# Side-chain swaps in a nanobody designed against archaeal Rpo4

The nanobody covers a surface of Rpo4, a subunit of the archaeal DNA-directed RNA polymerase, where an extended, lysine-rich N-terminal loop runs beside helices bearing aliphatic and aromatic side chains. All structures and effects on binding described here are computed, not measured.

Target sequence: MILNKKPVTLAEAREIVEKLDEAEELKHYFKRFTKLTLEQATKLKEELQNLNNAKLKEEHIVKIVDFLPKEREELNLITADANLSEEEANAILEIVKKY

Starting nanobody: AVQLQASGGGFVQPGGSLRLSCAASGFALPNVYIGWFRQAPGKEREFVSAIDESDGSTYYADSVKGRFTISRDNSKNTVYLQMNSLRAEDTATYYCARFIWLYLNLGDPTPLPLVWGQGTQVTVSS

The two are predicted to dock like this:
């Protein structure tokens, strides 16, 4: 049961890890595998939030930022429980395409 | 700052109880949780329980729900894990840690430990 968890994006995780006094293995991991800078991830997250789509939960937004779905099938895997219309899915994909 | 000290482990018979303590002095990082992980011999470290430092929400692994209770005393900067109805499979070294939740795949969030202190041994045996 997943309640009240607030997962961070990979870019946010990188920033948190960079503030640690140690943990060089984690620092190396996030530098290598984070796709977006914090600035890019923050902007993408804001753009997705600004759609004001009630079907699009925080869980979906974080996953979209982390995995950058390129096409509808990939987006549907992230948002399967949201039942997005074609128009709603296209709006998301057009935003993600810029990144 | 991020110093964590775990205590309270020991030997107990099945069905017994123990209370672990974690002194969590210093500055908490935003979007970070504090809680417990454990590692049994020959197994990977696994999530046990946590409290969200911002809103106090609690989280439990399915294997401990109903038996373990996590709590926090803000005046003492201390997190407690009350472990009741202990079983042999609870035998492990228990670590207090600060951690984040993130998605390593499209499934449920994964807890990622960032900082932890020395573990405390819990042994449940007849």
């Amino acid at each position: 049961m997943i309640l009240n968890k607030k997962p961070v994006t990979l870019a946010e995780a990188r920033e948190i890890v960079e503030k640690l006094d140690e943990a060089e293995e984690l620092k190396h991991y996030f530098k290598r595998f984070t796709k977006l800078t914090l600035e890019q991830a923050t902007k993408l997250k804001e753009e997705l939030q600004n759609l004001n789509n009630a079907k699009l939960k925080e869980e979906h937004i974080v996953k979209i930022v982390d995995f950058l779905p390129k096409e509808r099938e990939e987006l549907n895997l992230i948002t399967a429980d949201a039942n997005l219309s074609e128009e709603e899915a296209n709006a998301i994909l057009e935003i993600v395409k810029k990144y | 700052a991020v110093q964590l000290q775990a205590s309270g482990g020991g030997f107990v018979q099945p069905g017994g109880s123990l209370r672990l303590s974690c002194a969590a002095s210093g500055f908490a990082l935003p979007n970070v949780y504090i809680g417990w992980f454990r590692q049994a011999p020959g197994k990977e470290r696994e999530f046990v329980s946590a409290i969200d430092e911002s809103d106090g929400s609690t989280y439990y692994a399915d294997s401990v729900k109903g038996r373990f209770t996590i709590s926090r005393d803000n005046s003492k900067n201390t997190v407690y894990l009350q472990m009741n109805s202990l079983r042999a499979e609870d035998t492990a070294t228990y670590y207090c840690a600060r951690f984040i939740w993130l998605y390593l795949n499209l499934g449920d969030p994964t807890p990622l430990p960032l900082v932890w202190g020395q573990g405390t041994q819990v042994t449940v045996s007849s």

Residues are numbered sequentially along each chain, not by an antibody scheme. In the starting model, the binder's CDR3 spans the target loop at Lys5 to Val8 and two helical patches, one around Leu26 and Phe30, the other around Val62, Lys63 and Phe67. CDR1 and CDR2 also meet the loop. Each step is compared with the parent, the best design up to that point.

## Step 1: Val32Leu/Phe99Leu

Val32Leu/Phe99Leu gives a predicted gain and becomes the parent. In CDR1, Val32 only grazes target Ile16, and Leu32 has no lasting contact. Neither side chain at CDR3 position 99 engages the target consistently. Binder Tyr59 and Leu114 lose their contacts with target Leu3 and Leu20, respectively, so the contacts do not explain the gain.

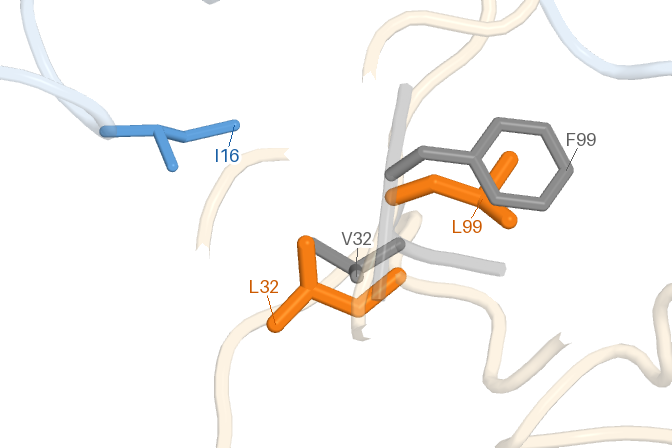
Val32Leu/Phe99Leu is shown near target Ile16, with old side chains in gray, new ones in orange and target residues in blue. Dashes in these pictures mark polar contacts in a single prediction; a bond that most other predictions lack is treated as absent in the text.

## Step 2: Leu102Ile/Leu112Phe

Computed binding goes up with Leu102Ile/Leu112Phe, and both CDR3 swaps are carried forward. Ile102 keeps the contact with target Phe30 and adds target Leu10. Phe112 lies against target Leu26 and Phe30, as the leucine did. A differently branched chain and an aromatic ring may fill this hydrophobic patch more closely, although their contributions cannot be separated.

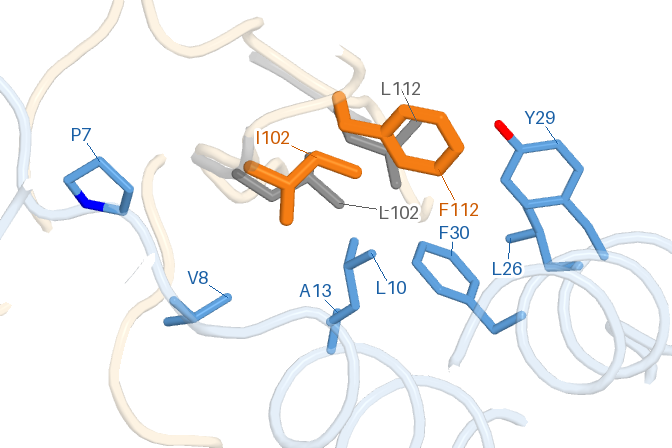
Leu102Ile/Leu112Phe is shown among target residues including Leu10, Leu26 and Phe30.

## Step 3: Tyr103Trp/Asn105Tyr

A large predicted loss follows Tyr103Trp/Asn105Tyr, and the parent stays. In CDR3, Trp103 retains the tyrosine's contacts with target Pro7, Val62 and Lys63 and also reaches Glu59. Position 105 remains at the fringe of target Phe67. The contacts offer no clear cause, but the larger rings may be hard to accommodate.

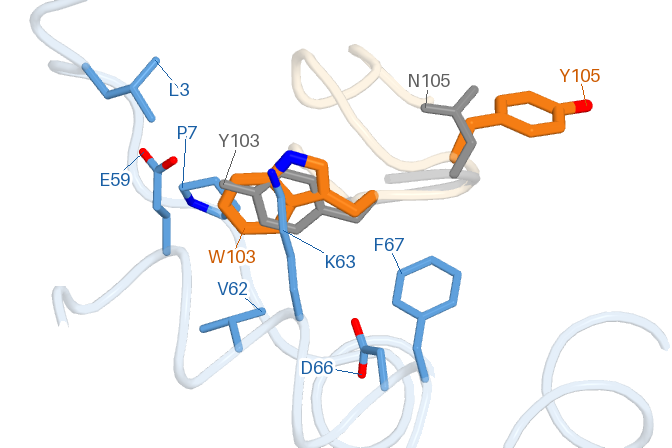
Tyr103Trp/Asn105Tyr appears with target Pro7, Glu59, Val62, Lys63 and Phe67.

## Step 4: Trp101Met/Gly107Gln

Trp101Met/Gly107Gln lowers computed binding and is set aside. Met101 preserves the main-chain hydrogen bond with target Val8 and the contact with Pro7, but gives up the tryptophan's packing against Lys5. The backbone hydrogen bond from binder Gly107 to target Lys63 disappears with glutamine. Either the broad indole face or glycine's conformational freedom could be what CDR3 misses.

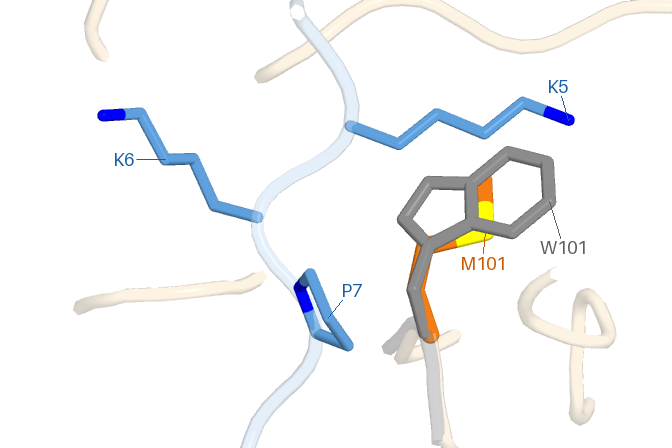
Trp101Met is shown beside target Lys5, Lys6 and Pro7.

## Step 5: Leu32Ile/Leu104Asp

With Leu32Ile/Leu104Asp, computed binding goes down sharply, and neither swap is kept. Ile32 sits more firmly against target Ile16. Leu104 brushes target Tyr29 and Phe67, whereas Asp104 brushes only the latter. Elsewhere, binder Asp52 loses its salt bridge to target Lys6, Ile100 its contact with target Val8, and Leu106 its hydrogen bond to target Lys63. A carboxylate near aromatic surface is costly to desolvate and may unsettle the loop.

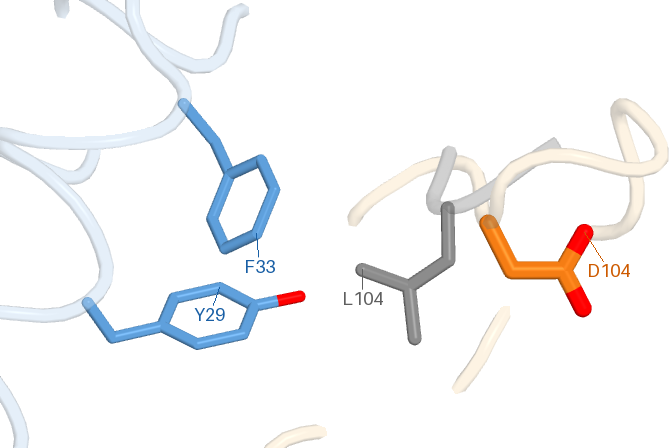
Leu104Asp is drawn with target Tyr29 and Phe33.

## Step 6: Leu106Ser/Phe112Leu

Leu106Ser/Phe112Leu brings a predicted loss, leaving the parent in place. In CDR3, Leu106 rests on a hydrophobic cluster of target Phe67, Leu77 and Ile78. Serine keeps the backbone hydrogen bond to target Lys63 but leaves that cluster uncovered. Leu112 still meets target Leu26 and Phe30, so the clearer structural change is at 106, though the reversion may also count.

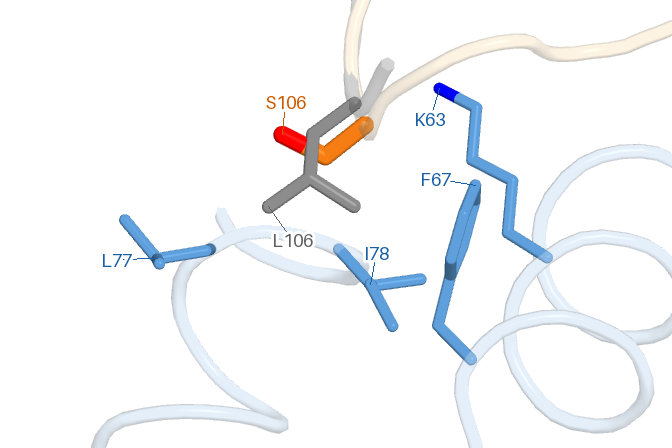
Leu106Ser is shown with target Lys63, Phe67, Leu77 and Ile78.

## Step 7: Phe27Tyr/Tyr103Asp

Phe27Tyr/Tyr103Asp produces a large predicted loss and is dropped. In the parent, Phe27 of CDR1 contacts target Leu20, and Tyr103 lies against target Pro7, Val62 and Lys63. The variant cannot be placed reliably on the target, so its contacts are unknown. A short, charged aspartate is plausibly a poor substitute for a ring on this largely nonpolar surface.

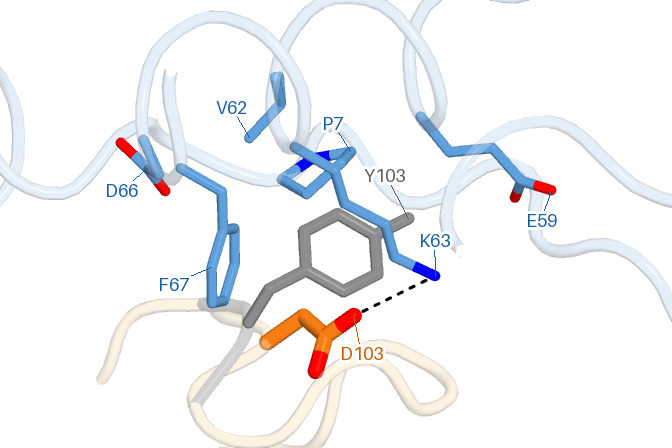
Tyr103Asp is drawn with target residues including Pro7, Val62 and Lys63.

## Step 8: Leu32Val/Tyr33Phe

Computed binding is essentially unchanged by Leu32Val/Tyr33Phe, and the parent is retained. Both side chains at position 32 only skim target Ile16. Removing the hydroxyl of binder Tyr33 removes its hydrogen bond to the backbone of target Lys6. Unless the swaps offset each other, that bond adds little, perhaps because water can replace it.

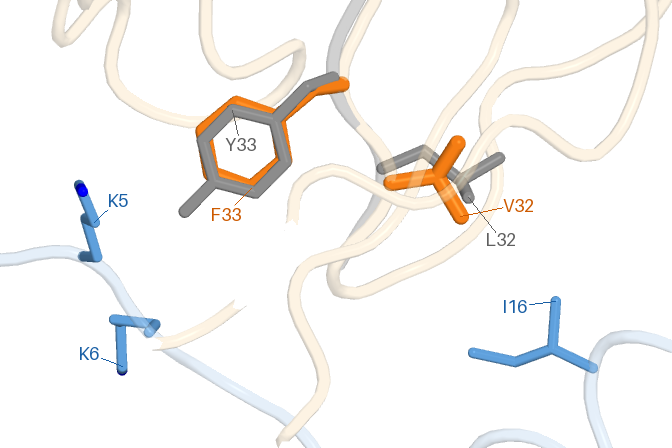
Leu32Val/Tyr33Phe appears beside target Lys5, Lys6 and Ile16.

## Step 9: Leu104Asn/Leu106Gln

The predicted loss from Leu104Asn/Leu106Gln is large, and the pair is discarded. Gln106 holds neither the leucine's contacts with target Phe67, Leu77 and Ile78 nor its backbone bond to Lys63. Asn104 stays marginally in touch with target Phe67. Binder Tyr33, Ile100 and Ile102 also each lose a contact, suggesting that making both leucines polar loosens the wider interface.

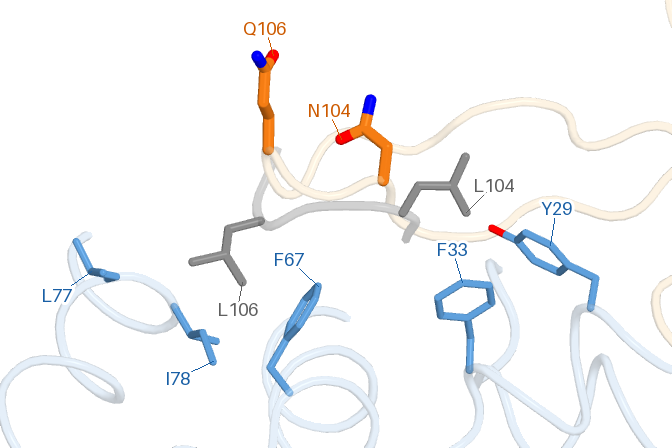
Leu104Asn/Leu106Gln is shown with target Tyr29, Phe33, Phe67, Leu77 and Ile78.

## Step 10: Asn31Met/Leu106Asp

Computed binding goes down with Asn31Met/Leu106Asp, so the parent stands. In CDR1, Met31 keeps the contact with target Val8 and adds Ile16. Asp106, like serine before it, retains the backbone bond to target Lys63 while abandoning Phe67, Leu77 and Ile78. The recurring pattern suggests that this bond cannot compensate for the missing hydrophobic side chain.

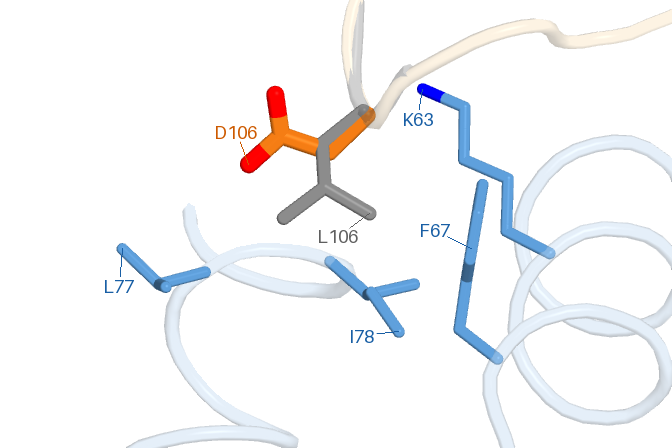
Leu106Asp is drawn beside target Lys63, Phe67, Leu77 and Ile78.

## Step 11: Asn31Pro/Tyr33Trp

Asn31Pro/Tyr33Trp yields a predicted gain and becomes the new parent. Where Tyr33 bonded to the backbone of target Lys6, Trp33 lies along Asn4 and Lys5 and hydrogen-bonds to the Lys5 backbone. Pro31 gives up target Val8, and binder Tyr59 releases target Asn4, but binder Leu29 and Leu32 now settle against target Leu20 and Ile16, respectively. The indole may cover the target loop better while proline restrains CDR1; neither swap is tested alone.

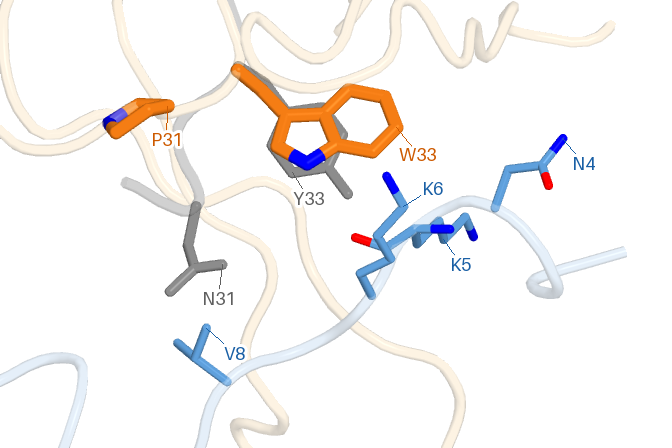
Asn31Pro/Tyr33Trp is shown along target Asn4, Lys5, Lys6 and Val8.

## Step 12: Leu104Met/Phe112Trp

Leu104Met/Phe112Trp results in a predicted loss and is not adopted. Met104 remains as peripheral to target Tyr29 and Phe67 as leucine was. Trp112 keeps target Leu26 and Phe30 and adds Tyr29. These contacts do not account for the loss, although the indole's bulk or methionine's flexibility could carry a cost.

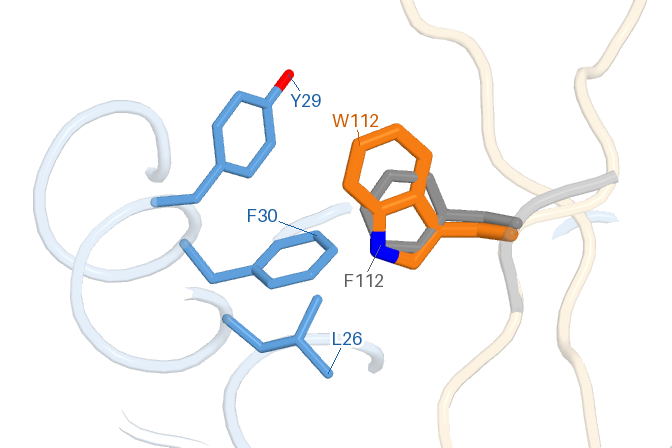
Phe112Trp appears with target Leu26, Tyr29 and Phe30.

## Step 13: Trp101Phe/Ile102Tyr

Computed binding falls steeply with Trp101Phe/Ile102Tyr, and the parent is kept. Phe101 maintains the contact with target Lys5 and the main-chain bond with Val8, but loses Pro7. Tyr102 retains target Leu10 and Phe30 and adds packing and a hydrogen bond to Tyr29. Meanwhile, binder Trp33 loses its bond to the target Lys5 backbone. A smaller ring at 101 beside a bulkier residue at 102 may shift the binder's fit along the loop.

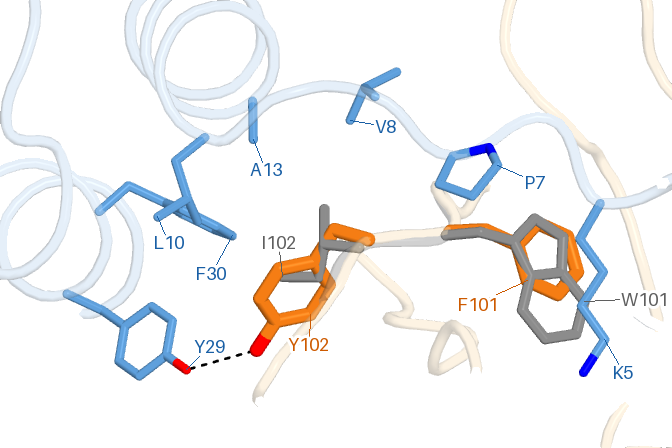
Trp101Phe/Ile102Tyr is shown among target Lys5, Pro7, Val8, Leu10, Tyr29 and Phe30.

## Step 14: Trp101Asp/Tyr103Arg

Trp101Asp/Tyr103Arg causes a large predicted loss and is rejected. Both parent rings touch target Pro7, with Trp101 also covering target Lys5, and Tyr103 covering target Val62, Lys63 and Phe67. Modelling finds no dependable arrangement for the variant complex. Two charged side chains probably cannot reproduce the nonpolar packing around the proline.

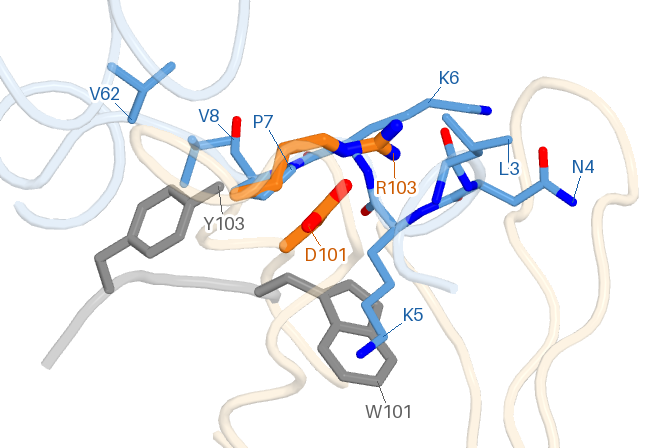
Trp101Asp/Tyr103Arg is overlaid on the parent's pose, with target Leu3 to Val8 and Val62 drawn.

## Step 15: Tyr103Ala/Phe112Leu

After Tyr103Ala/Phe112Leu, computed binding is far lower, and the parent remains. Ala103 reaches only target Lys63, leaving Pro7, Val62 and Phe67, and binder Leu106 slips from target Leu77. Leu112 has the same partners as phenylalanine. The space vacated by the tyrosine is a likely cause, with a possible contribution from position 112.

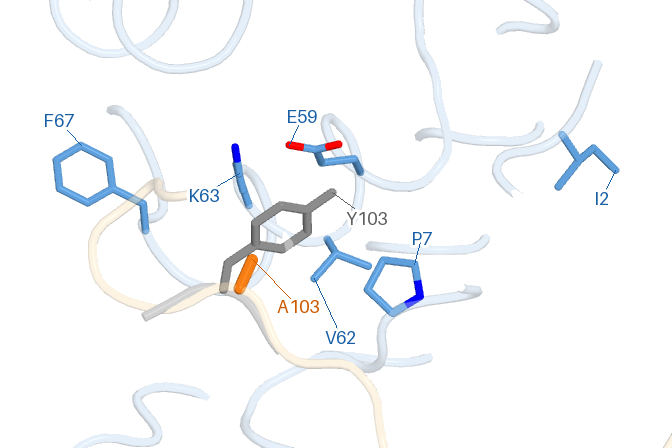
Tyr103Ala is drawn with target residues including Pro7, Val62, Lys63 and Phe67.

## Step 16: Leu32His/Tyr103Ser

Leu32His/Tyr103Ser leads to a large predicted loss and is not carried forward. His32 loses the leucine's contact with target Ile16, and Ser103, like alanine, keeps only target Lys63. Binder Ile102 also parts from target Leu10. Binder Leu104 gains packing with target Tyr29, and Pro109 trades packing for a backbone bond to target Lys5, but these adjustments apparently fail to replace the lost hydrophobic contact.

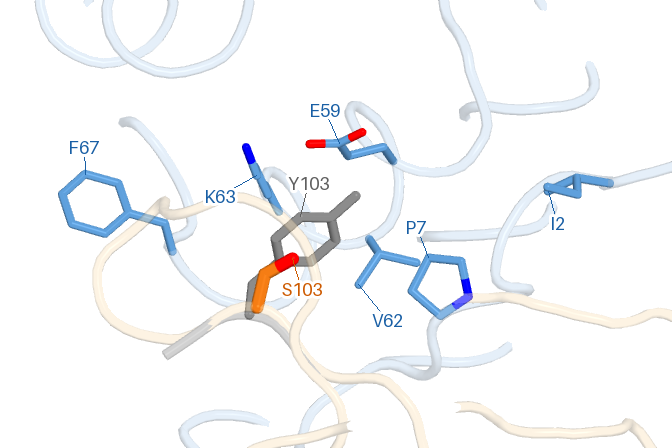
Tyr103Ser is shown near target Pro7, Val62, Lys63 and Phe67.

## Step 17: Ser57Gln/Pro109Tyr

Computed binding drops far below the parent's with Ser57Gln/Pro109Tyr, which is set aside. In CDR2, Gln57 firms up a glancing contact with target Asn4. In CDR3, Pro109 lies against target Ile2, Lys5 and Pro7, whereas Tyr109 extends across Pro7, Glu59, Val62 and Lys63 and makes new hydrogen bonds. Binder Tyr103 loses target Pro7 and Val62, and Leu106 loses its bond to target Lys63. The new ring appears to compete for the site Tyr103 already fills.

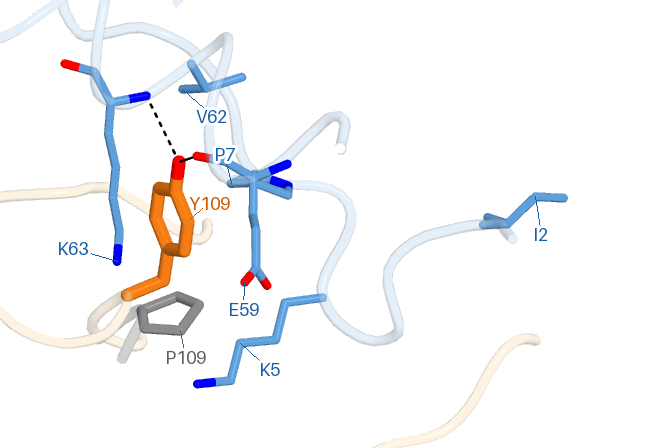
Pro109Tyr appears with target Ile2, Lys5, Pro7, Glu59, Val62 and Lys63.

## Step 18: Tyr103Asn/Pro109Leu

Tyr103Asn/Pro109Leu gives a large predicted loss, and the parent is unchanged. Asn103 keeps target Lys63 and Phe67 and hydrogen-bonds to Asp66, but no longer reaches Pro7 or Val62. Leu109 exchanges target Ile2 for Glu59, and binder Trp101 loses target Pro7. A new polar bond again seems a poor return for disturbed aromatic packing.

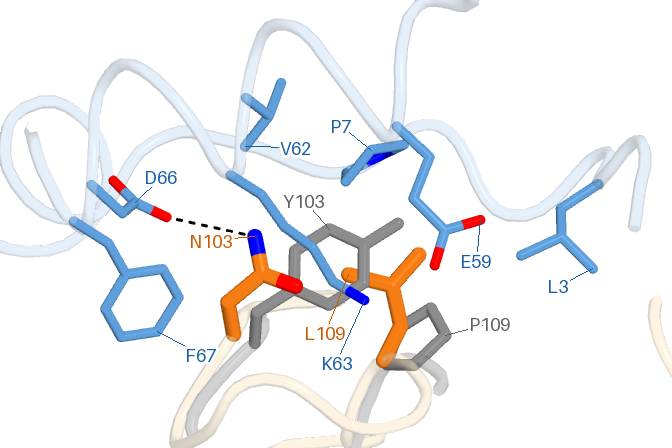
Tyr103Asn/Pro109Leu is shown among target Pro7, Glu59, Val62, Lys63, Asp66 and Phe67.

## Val32Leu/Phe99Leu, Leu102Ile/Leu112Phe and Asn31Pro/Tyr33Trp combined

The best design overall is the one made in step 11, which also carries the swaps from steps 1 and 2. It shows a large predicted gain over the starting nanobody, and its interface is modelled with confidence.

Final nanobody: AVQLQASGGGFVQPGGSLRLSCAASGFALPPLWIGWFRQAPGKEREFVSAIDESDGSTYYADSVKGRFTISRDNSKNTVYLQMNSLRAEDTATYYCARLIWIYLNLGDPTPFPLVWGQGTQVTVSS

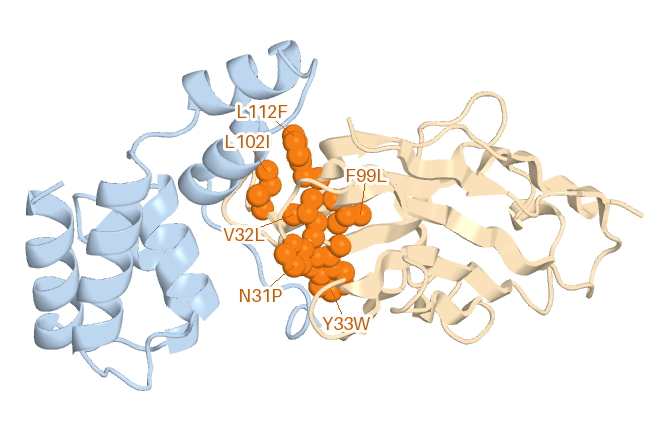
The final complex is shown with the target in pale blue, the binder in pale orange and the side chains that differ from the start as orange spheres.

## What the predictions favor on Rpo4

Because the swaps come in pairs, preferences at single positions are inferences. The predictions favor a hydrophobic CDR3 fitted around target Pro7. Binder Trp101 supplies a broad ring and a main-chain bond to target Val8, Tyr103 bridges to target Val62, Lys63 and Phe67, and a compact Pro109 leaves room for both. Every variant that replaces Tyr103, whether with a larger, smaller, polar or charged residue, shows a large predicted loss.

On the helices, the models favor leucine at binder position 106 for target Phe67, Leu77 and Ile78, with glycine at 107 and leucine at 104 nearby. Binder Ile102 and Phe112 together suit the patch of target Leu10, Leu26 and Phe30. In CDR1, Pro31 with Trp33 is the preferred pairing, while Asp52 and Asp55 of CDR2 form salt bridges with target Lys6, although neither is varied.

The predictions argue against polar or charged replacements for the nonpolar CDR3 residues, and against extra bulk where a side chain already fits. On this surface, added contacts and hydrogen bonds are not expected to help when they disturb the existing hydrophobic packing.